User: How can a small protein grip a site where greasy side chains lie among lysines, arginines and glycine-containing loops? The target is an exonuclease from Brachyspira, and the design is a 73-residue minibinder.

Target: MALDGKENNIIDLITNTYQHISGIGPKKEALLWEEGLTDWQSALKNINYYAMPNSIREALKDELPKSIYNLNSKNYDYFLKKFPNQILYRLYPMFMDKTVFLDIETTGMKPAKSYVTVIGCYDGKDMQVFVHGKNERDFLDYIKNYSIVVTFNGSCFDIPFLERYFNTKIKCAQIDLRFVLKDLGYTGGLKKIEKDVGIDRGDDMLGVNGYTAVLLWNYYLDTKDETAIDSLIHYNLLDTIDLEYLLCLAYNKYAEKYKTSLLDYKELPSVNKYKPNKKLIDYLHKHPHKYSPKNDD

Starting binder: MTDEELEDLRRRIIKLGKALAKRKAETGILDWTPDEVREGFELIIAMQEVDDNSPLGKLWKSFWKEFVFHDDN

The two are predicted to dock like this:
């Protein structure tokens, strides 16, 4: 059954979901979509024509007018606390100016026994970096400017690490692209996914994995060679800014699936401010024990 | 991932957990050696391909809760 979807009925991803409504999860939402309820306004207009449980009908009648009102009034914070994290990407167009992309490097796994070395941040305009022993605590005031934090696997590592390390709560809603991309069929680590989607950075594709980041930091501590820390920052920021591209790609994959408006990809900034020492990185990859922390074996 | 690869990951997670638990029991401190930190970062990457609701995914979640974000002070 076709509803009128031709003129001025471009469905945004925000109006295509019902999971912000109490009692409506992914399974119930899928049933609503099968009945033809693909956007808030048409669903409300036709609410009595479609078969559904009375409790679901009453929930839609109660919430959809509020949702439409707050969307039209640009009261987007109304949705921020109602949207489950796994579909939070649907809010990105309304929160671009309040979204920060984040990636960290650490000396170890346990926050009480290690520390963050680099926190890379990108908000769609500016890059910021926070470095241990220099400005790392400035991150605490910086992050308060944002409503949404976007990471890859950071709901499992980066955010809990930072919260325990700084003994604080990061109040941002979280988009973890590992799970968003997994739902779209993209699996594996960030570097594998970047390759699968066609991100090509030439010589910069060598990258720095988590343990090579430890080696670069230790090399810096031992030698005071600033090119080591610049290398660490360079690849940390590359991974951070790539998250914006990946979020736009994920958003657009869903937008195509649900026949809604697409985002335009932004030009990603250069990280040339931090020049990598590719010979050093190659050396550390080949000699990982040279600058590993000492152990007794 | 193949069944062989999944079993390898399971053995590596268990081996790491046993070493950490033994050290905590012997010293009173949950601390990681440099080799164990390297293994932890490698496991983070590898486990990104594994379904969180699978038996292996649930093992990893339990490992993470006990050995990474356990507050022992």
């Amino acid at each position: 059954m076709a509803l009128d979807g031709k003129e001025n009925n471009i469905i945004d991803l925000i109006t295509n979901t019902y999971q912000h409504i109490s009692g409506i999860g992914p399974k119930k939402e899928a049933l609503l979509w099968e009945e033809g309820l693909t956007d808030w306004q048409s669903a409300l207009k036709n609410i009595n024509y479609y078969a559904m449980p009375n409790s679901i009908r009453e929930a839609l009648k109660d919430e959809l007018p509020k949702s439409i009102y707050n969307l039209n009034s640009k009261n987007y914070d109304y949705f921020l606390k109602k949207f489950p994290n796994q579909i939070l990407y649907r809010l990105y167009p309304m929160f671009m100016d309040k979204t920060v992309f984040l990636d960290i490097e650490t000396t170890g796994m346990k926050p009480a026994k290690s520390y963050v070395t680099v926190i890379g941040c990108y908000d769609g305009k500016d890059m910021q970096v926070f470095v241990h022993g220099k400005n790392e605590r400035d991150f605490l005031d910086y992050i308060k400017n944002y409503s949404i934090v976007v990471t890859f696997n950071g709901s499992c590592f980066d955010i809990p690490f930072l919260e325990r390390y700084f003994n604080t709560k990061i109040k941002c809603a979280q988009i973890d692209l590992r799970f968003v991309l997994k739902d779209l069929g993209y699996t594996g680590g960030l570097k594998k996914i970047e390759k699968d989607v066609g991100i090509d950075r030439g010589d910069d594709m060598l990258g720095v994995n988590g343990y090579t980041a430890v080696l670069l930091w230790n090399y810096y501590l031992d030698t005071k060679d600033e090119t080591a820390i610049d290398s660490l920052i360079h690849y940390n920021l590359l991974d951070t800014i790539d998250l914006e591209y990946l979020l736009c790609l994920a958003y657009n994959k869903y937008a195509e699936k649900y026949k809604t408006s697409l985002l335009d990809y932004k030009e990603l900034p250069s990280v040339n401010k931090y020049k990598p020492n590719k010979k050093l990185i190659d050396y550390l990859h080949k000699h990982p024990h040279k600058y590993s922390p000492k152990n007794d074996d | 991932m193949t069944d062989e690869e999944l079993e390898d990951l399971r053995r590596r997670i268990i081996k790491l957990g046993k070493a950490l638990a033994k050290r905590k029991a012997e010293t009173g401190i949950l601390d990681w050696t440099p080799d164990e930190v390297r293994e932890g970062f490698e496991l983070i990457i590898a486990m990104q391909e594994v379904d969180d609701n699978s038996p292996l995914g649930k093992l990893w979640k339990s490992f993470w809760k006990e050995f990474v974000f356990h507050d022992d002070n």

Expert: It has to cover the nonpolar surface while leaving polar groups with partners or water. Every structure and binding effect discussed here is inferred by computation, not measured.

User: What does F41I do to the binder?

Expert: F41, in helix 2, rests against target M109, G210 and Y211. The variant ranks lower than the start, which remains the parent sequence, meaning the best so far. No reliable binding mode is predicted. A shorter, branched side chain probably cannot cover the same surface as the ring.

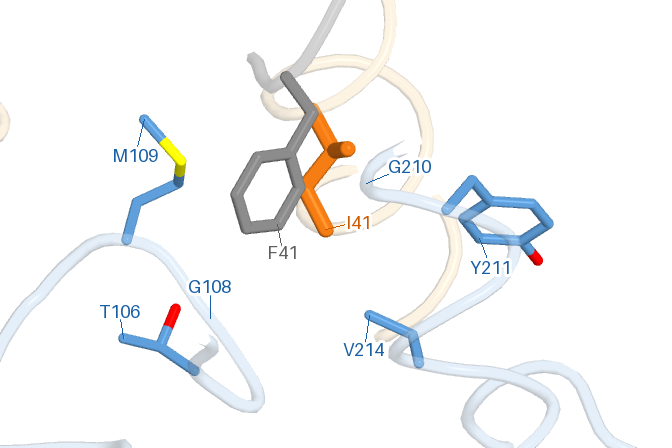
F41I near target M109, G210 and Y211, with the old side chain gray, the new one orange and target residues blue. These views use one predicted model apiece and draw its polar contacts as dashes; the text follows the consensus of the predictions, so the two can differ.

User: And I44L?

Expert: I44, also in helix 2, contacts target M109. This variant ranks higher and becomes the parent sequence. Leucine keeps M109 and adds target F157, although binder V37 loses contact with target G108. Moving the branch point outward may suit this nonpolar patch.

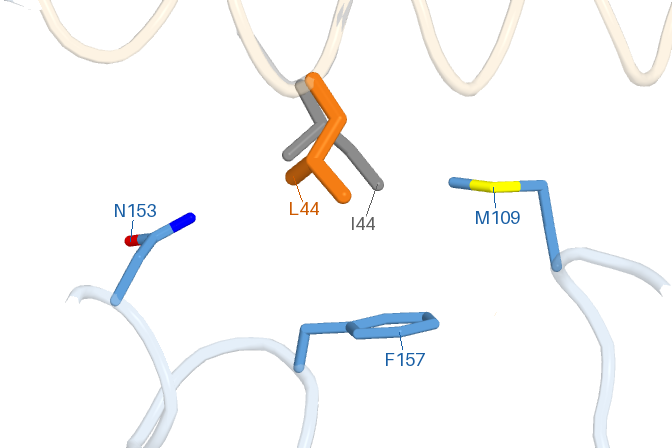
I44L beside target M109, N153 and F157.

User: What about V50W?

Expert: V50, in a loop, hydrogen-bonds through its backbone to target R178. The rank is about the same, so valine stays. Tryptophan keeps the bond, which needs no particular side chain. Elsewhere, binder L30 and V68 gain contacts with target K110 and M109 respectively, while binder Q48 loses target G189.

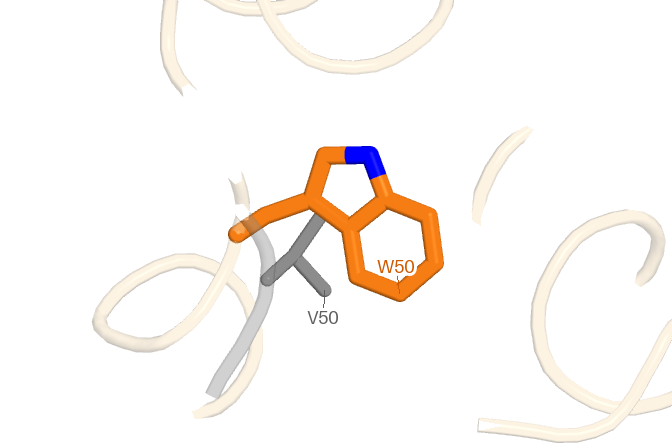
V50W, with no target residue near enough to draw.

User: How does V68G fare?

Expert: V68, in helix 3, only grazes target M109, K110 and P111. Glycine ranks lower and is dropped. The binder's placement becomes uncertain, perhaps because glycine's flexibility loosens the helix.

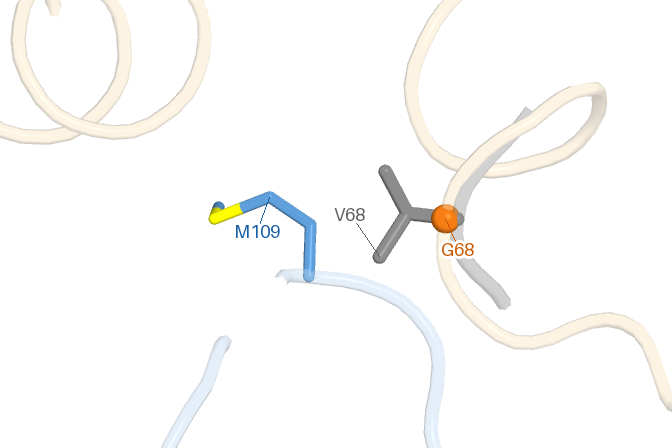
V68G beside target M109.

User: What happens with F41W?

Expert: In the parent sequence, F41 lies against target G108, M109, G210 and Y211. Tryptophan ranks lower, so phenylalanine stays. No dependable complex emerges, and the double ring may be too bulky for the space.

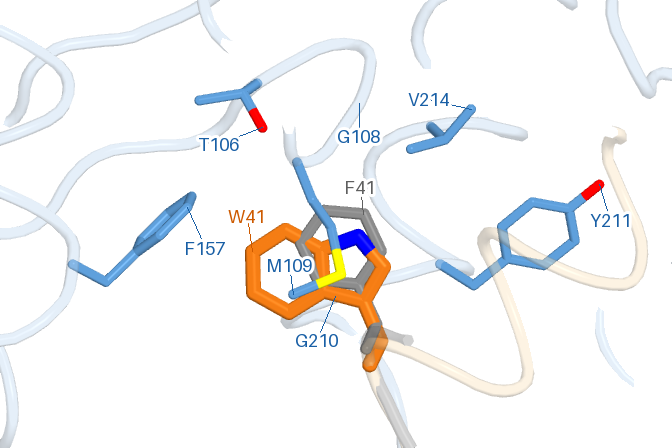
F41W among target G108, M109, G210 and Y211.

User: And P34D?

Expert: P34, early in helix 2, meets target P293 and N295. The variant ranks far lower and is set aside, with no trustworthy fit predicted. Aspartate probably serves poorly because it puts a charge where a rigid, nonpolar ring meets the target's loop.

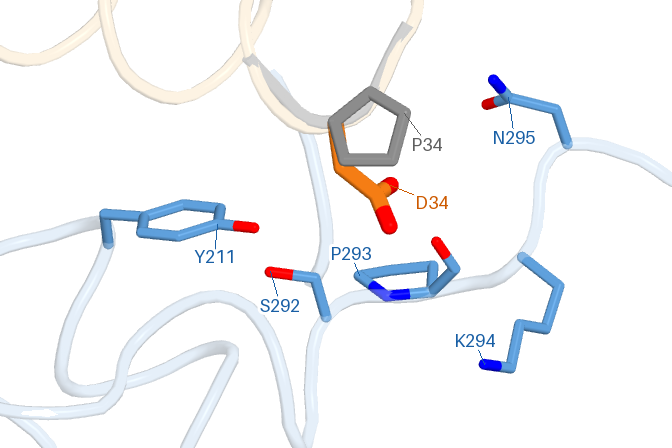
P34D laid onto the parent sequence's pose, near target P293 and N295.

User: What does F41E do?

Expert: It replaces the ring that covers target G108, M109, G210 and Y211. This ranks far lower and is not kept. The prediction finds no convincing placement. Glutamate likely sacrifices nonpolar contact and buries a charge without a partner.

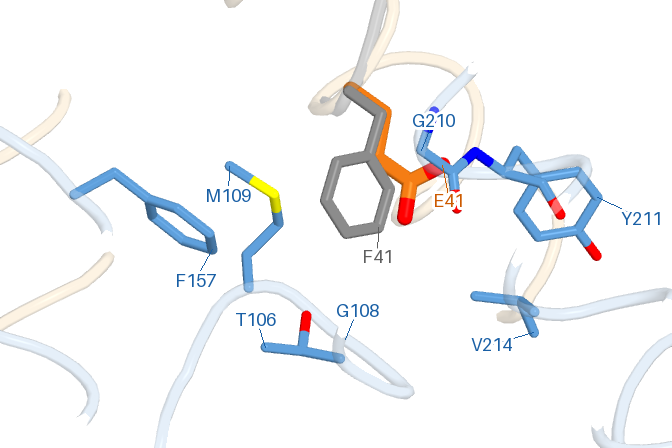
F41E laid onto the parent sequence's pose, among target G108, M109, G210 and Y211.

User: How about D31L?

Expert: D31, in a loop, makes only glancing contact with target K113. Leucine ranks far lower, so aspartate remains. The bound arrangement is uncertain, and so slight a contact does not explain so large a drop. Aspartate may support the loop's shape or attract the lysine at a distance.

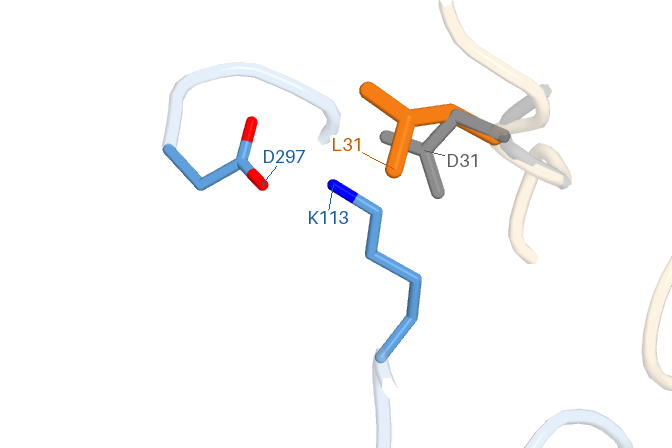
D31L laid onto the parent sequence's pose, near target K113 and D297.

User: And F41Y?

Expert: This adds a hydroxyl to the ring lying on target G108, M109, G210 and Y211. The variant ranks lower, leaving the parent sequence as it is. Yet tyrosine keeps those contacts, reaches target V214, and hydrogen-bonds to target T106 and the G108 backbone. The contacts alone do not explain the result. Possibly, stripping water from the hydroxyl costs more than its bonds repay.

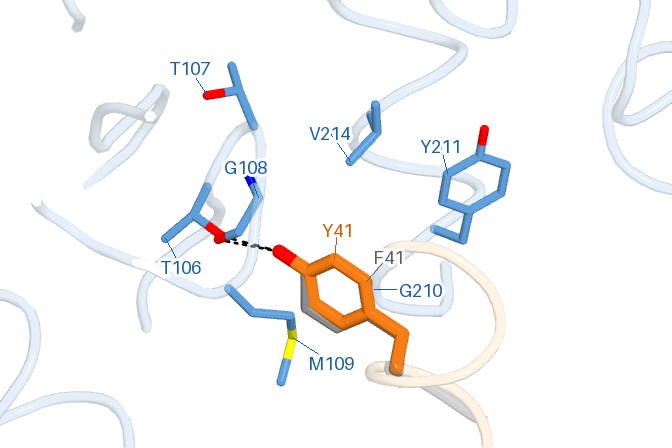
F41Y among target T106, G108, M109, Y211 and V214.

User: What comes of L44H?

Expert: L44 sits against target M109 and F157. Histidine ranks about level, and leucine is retained. The ring touches the same residues, suggesting that reaching them matters more here than being strictly nonpolar.

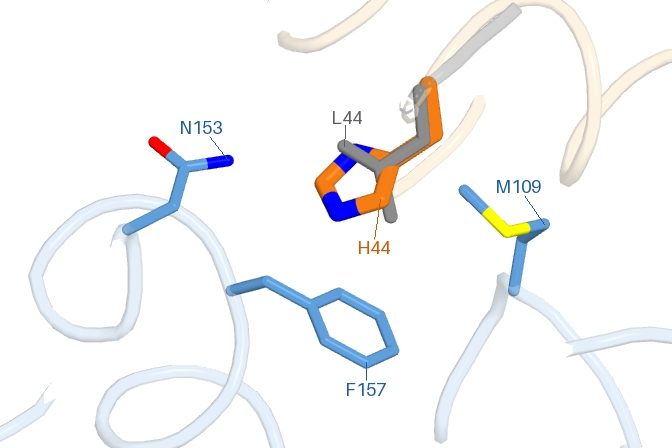
L44H beside target M109, N153 and F157.

User: What about H70S?

Expert: H70, in the loop after helix 3, just brushes target K110 in the parent sequence. Serine ranks far higher and is carried forward with I44L. It hydrogen-bonds to K110 through both backbone and side chain. Binder L30 also gains contact with that lysine and binder D72 adds a backbone hydrogen bond to it, while binder R38 loses target P288. A small polar residue may let the loop settle around K110.

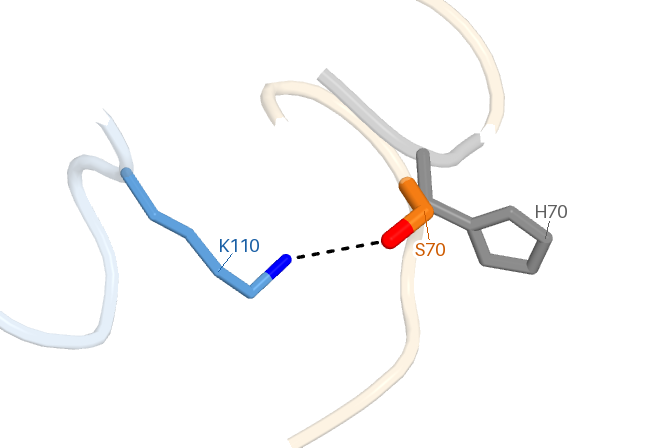
H70S beside target K110.

User: And W64M?

Expert: W64, in helix 3, presses against target M109 and F157 and hydrogen-bonds to the backbone of target C156. The variant ranks far higher, so this change joins the parent sequence. Of those contacts, methionine keeps only M109, which binder V68 now engages too. The contacts do not readily explain the gain, but a slimmer, flexible side chain may let the helix sit more comfortably.

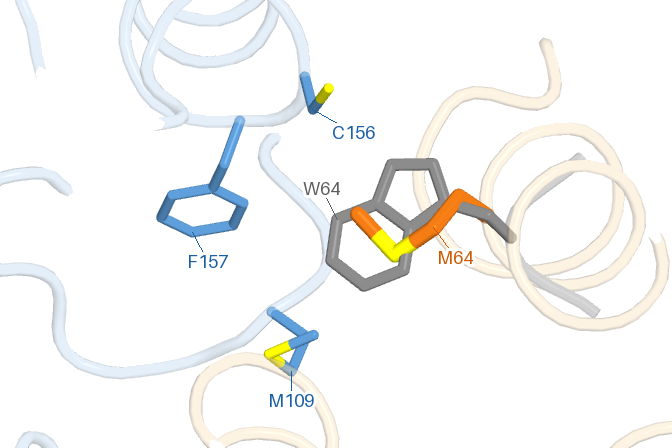
W64M near target M109, C156 and F157.

User: How does V68A compare?

Expert: V68 now leans on target M109. The rank hardly moves, and valine stays. Alanine only skims target M109, K110 and P111, while binder D31 gains contact with target K113 and binder M64 with target F157. Since alanine favors helices, this fits the idea that glycine's problem is flexibility, though the two changes have different parent sequences.

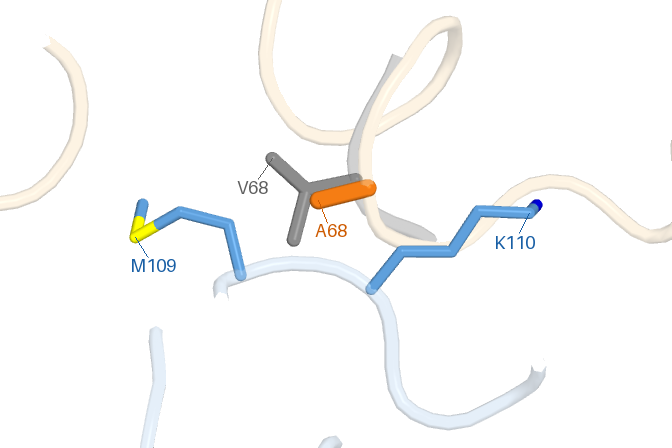
V68A beside target M109 and K110.

User: What does D52N do?

Expert: D52, in a loop, forms a salt bridge with target R178 and touches target F179. The variant ranks about the same and is not adopted. Asparagine hydrogen-bonds to R178 and keeps F179, while binder Q48 loses its packing against R178. A neutral polar partner appears sufficient here.

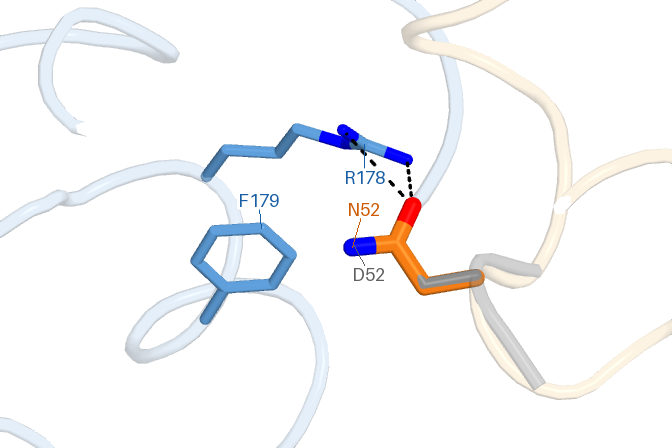
D52N beside target R178 and F179.

User: And G40L?

Expert: G40, in helix 2, lies just within reach of target M109. Leucine ranks far lower, so glycine is kept. No credible complex is predicted. There is probably too little room for a large side chain, either against the target or within the binder.

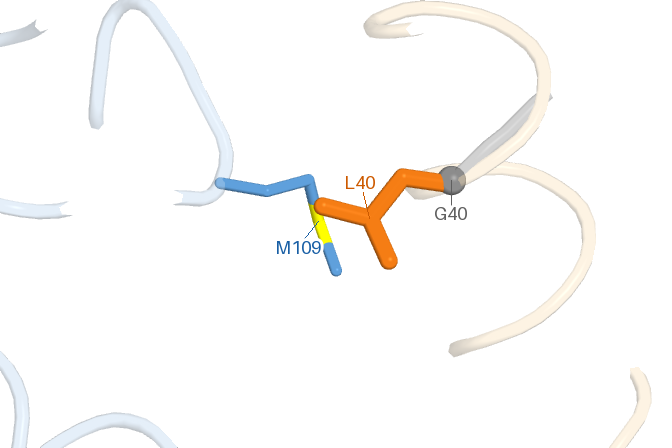
G40L laid onto the parent sequence's pose, beside target M109.

User: Which design is best overall?

Expert: The one carrying I44L/W64M/H70S. It ranks far higher than the start, and its interface is predicted with confidence.

Final binder: MTDEELEDLRRRIIKLGKALAKRKAETGILDWTPDEVREGFELLIAMQEVDDNSPLGKLWKSFMKEFVFSDDN

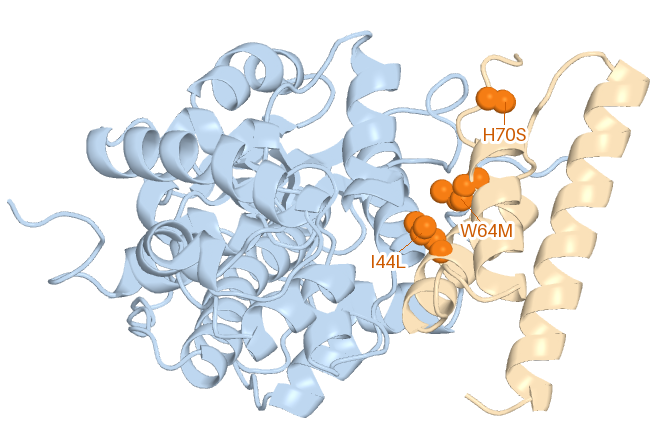
The final complex, with the target pale blue, the binder pale orange and the I44L/W64M/H70S side chains as orange spheres.

User: So what does this target want from a binder?

Expert: The predictions favor well-fitted nonpolar cover over target M109, F157 and Y211. At binder position 41 they prefer phenylalanine to isoleucine, tryptophan, tyrosine and especially glutamate. Position 44 suits a side chain that reaches F157, whether leucine or histidine, and position 64 prefers methionine to tryptophan. Binder W32, Q48 and F69 also contribute modelled contacts, although no variant tests them.

Around that patch, the predictions favor polar partners for the target's basic residues: serine at binder 70 for K110, and aspartate or asparagine at binder 52 for R178, which the binder's backbone also engages. Binder D51 and D71 form modelled salt bridges with target K182 and R164 respectively.

They also favor keeping binder D31, P34 and G40, and avoiding leucine at 31 or 40, negative charge at 34 or 41, and glycine at 68. Fit appears to count for more than added contacts, and a residue that scarcely meets the target is not necessarily free to change.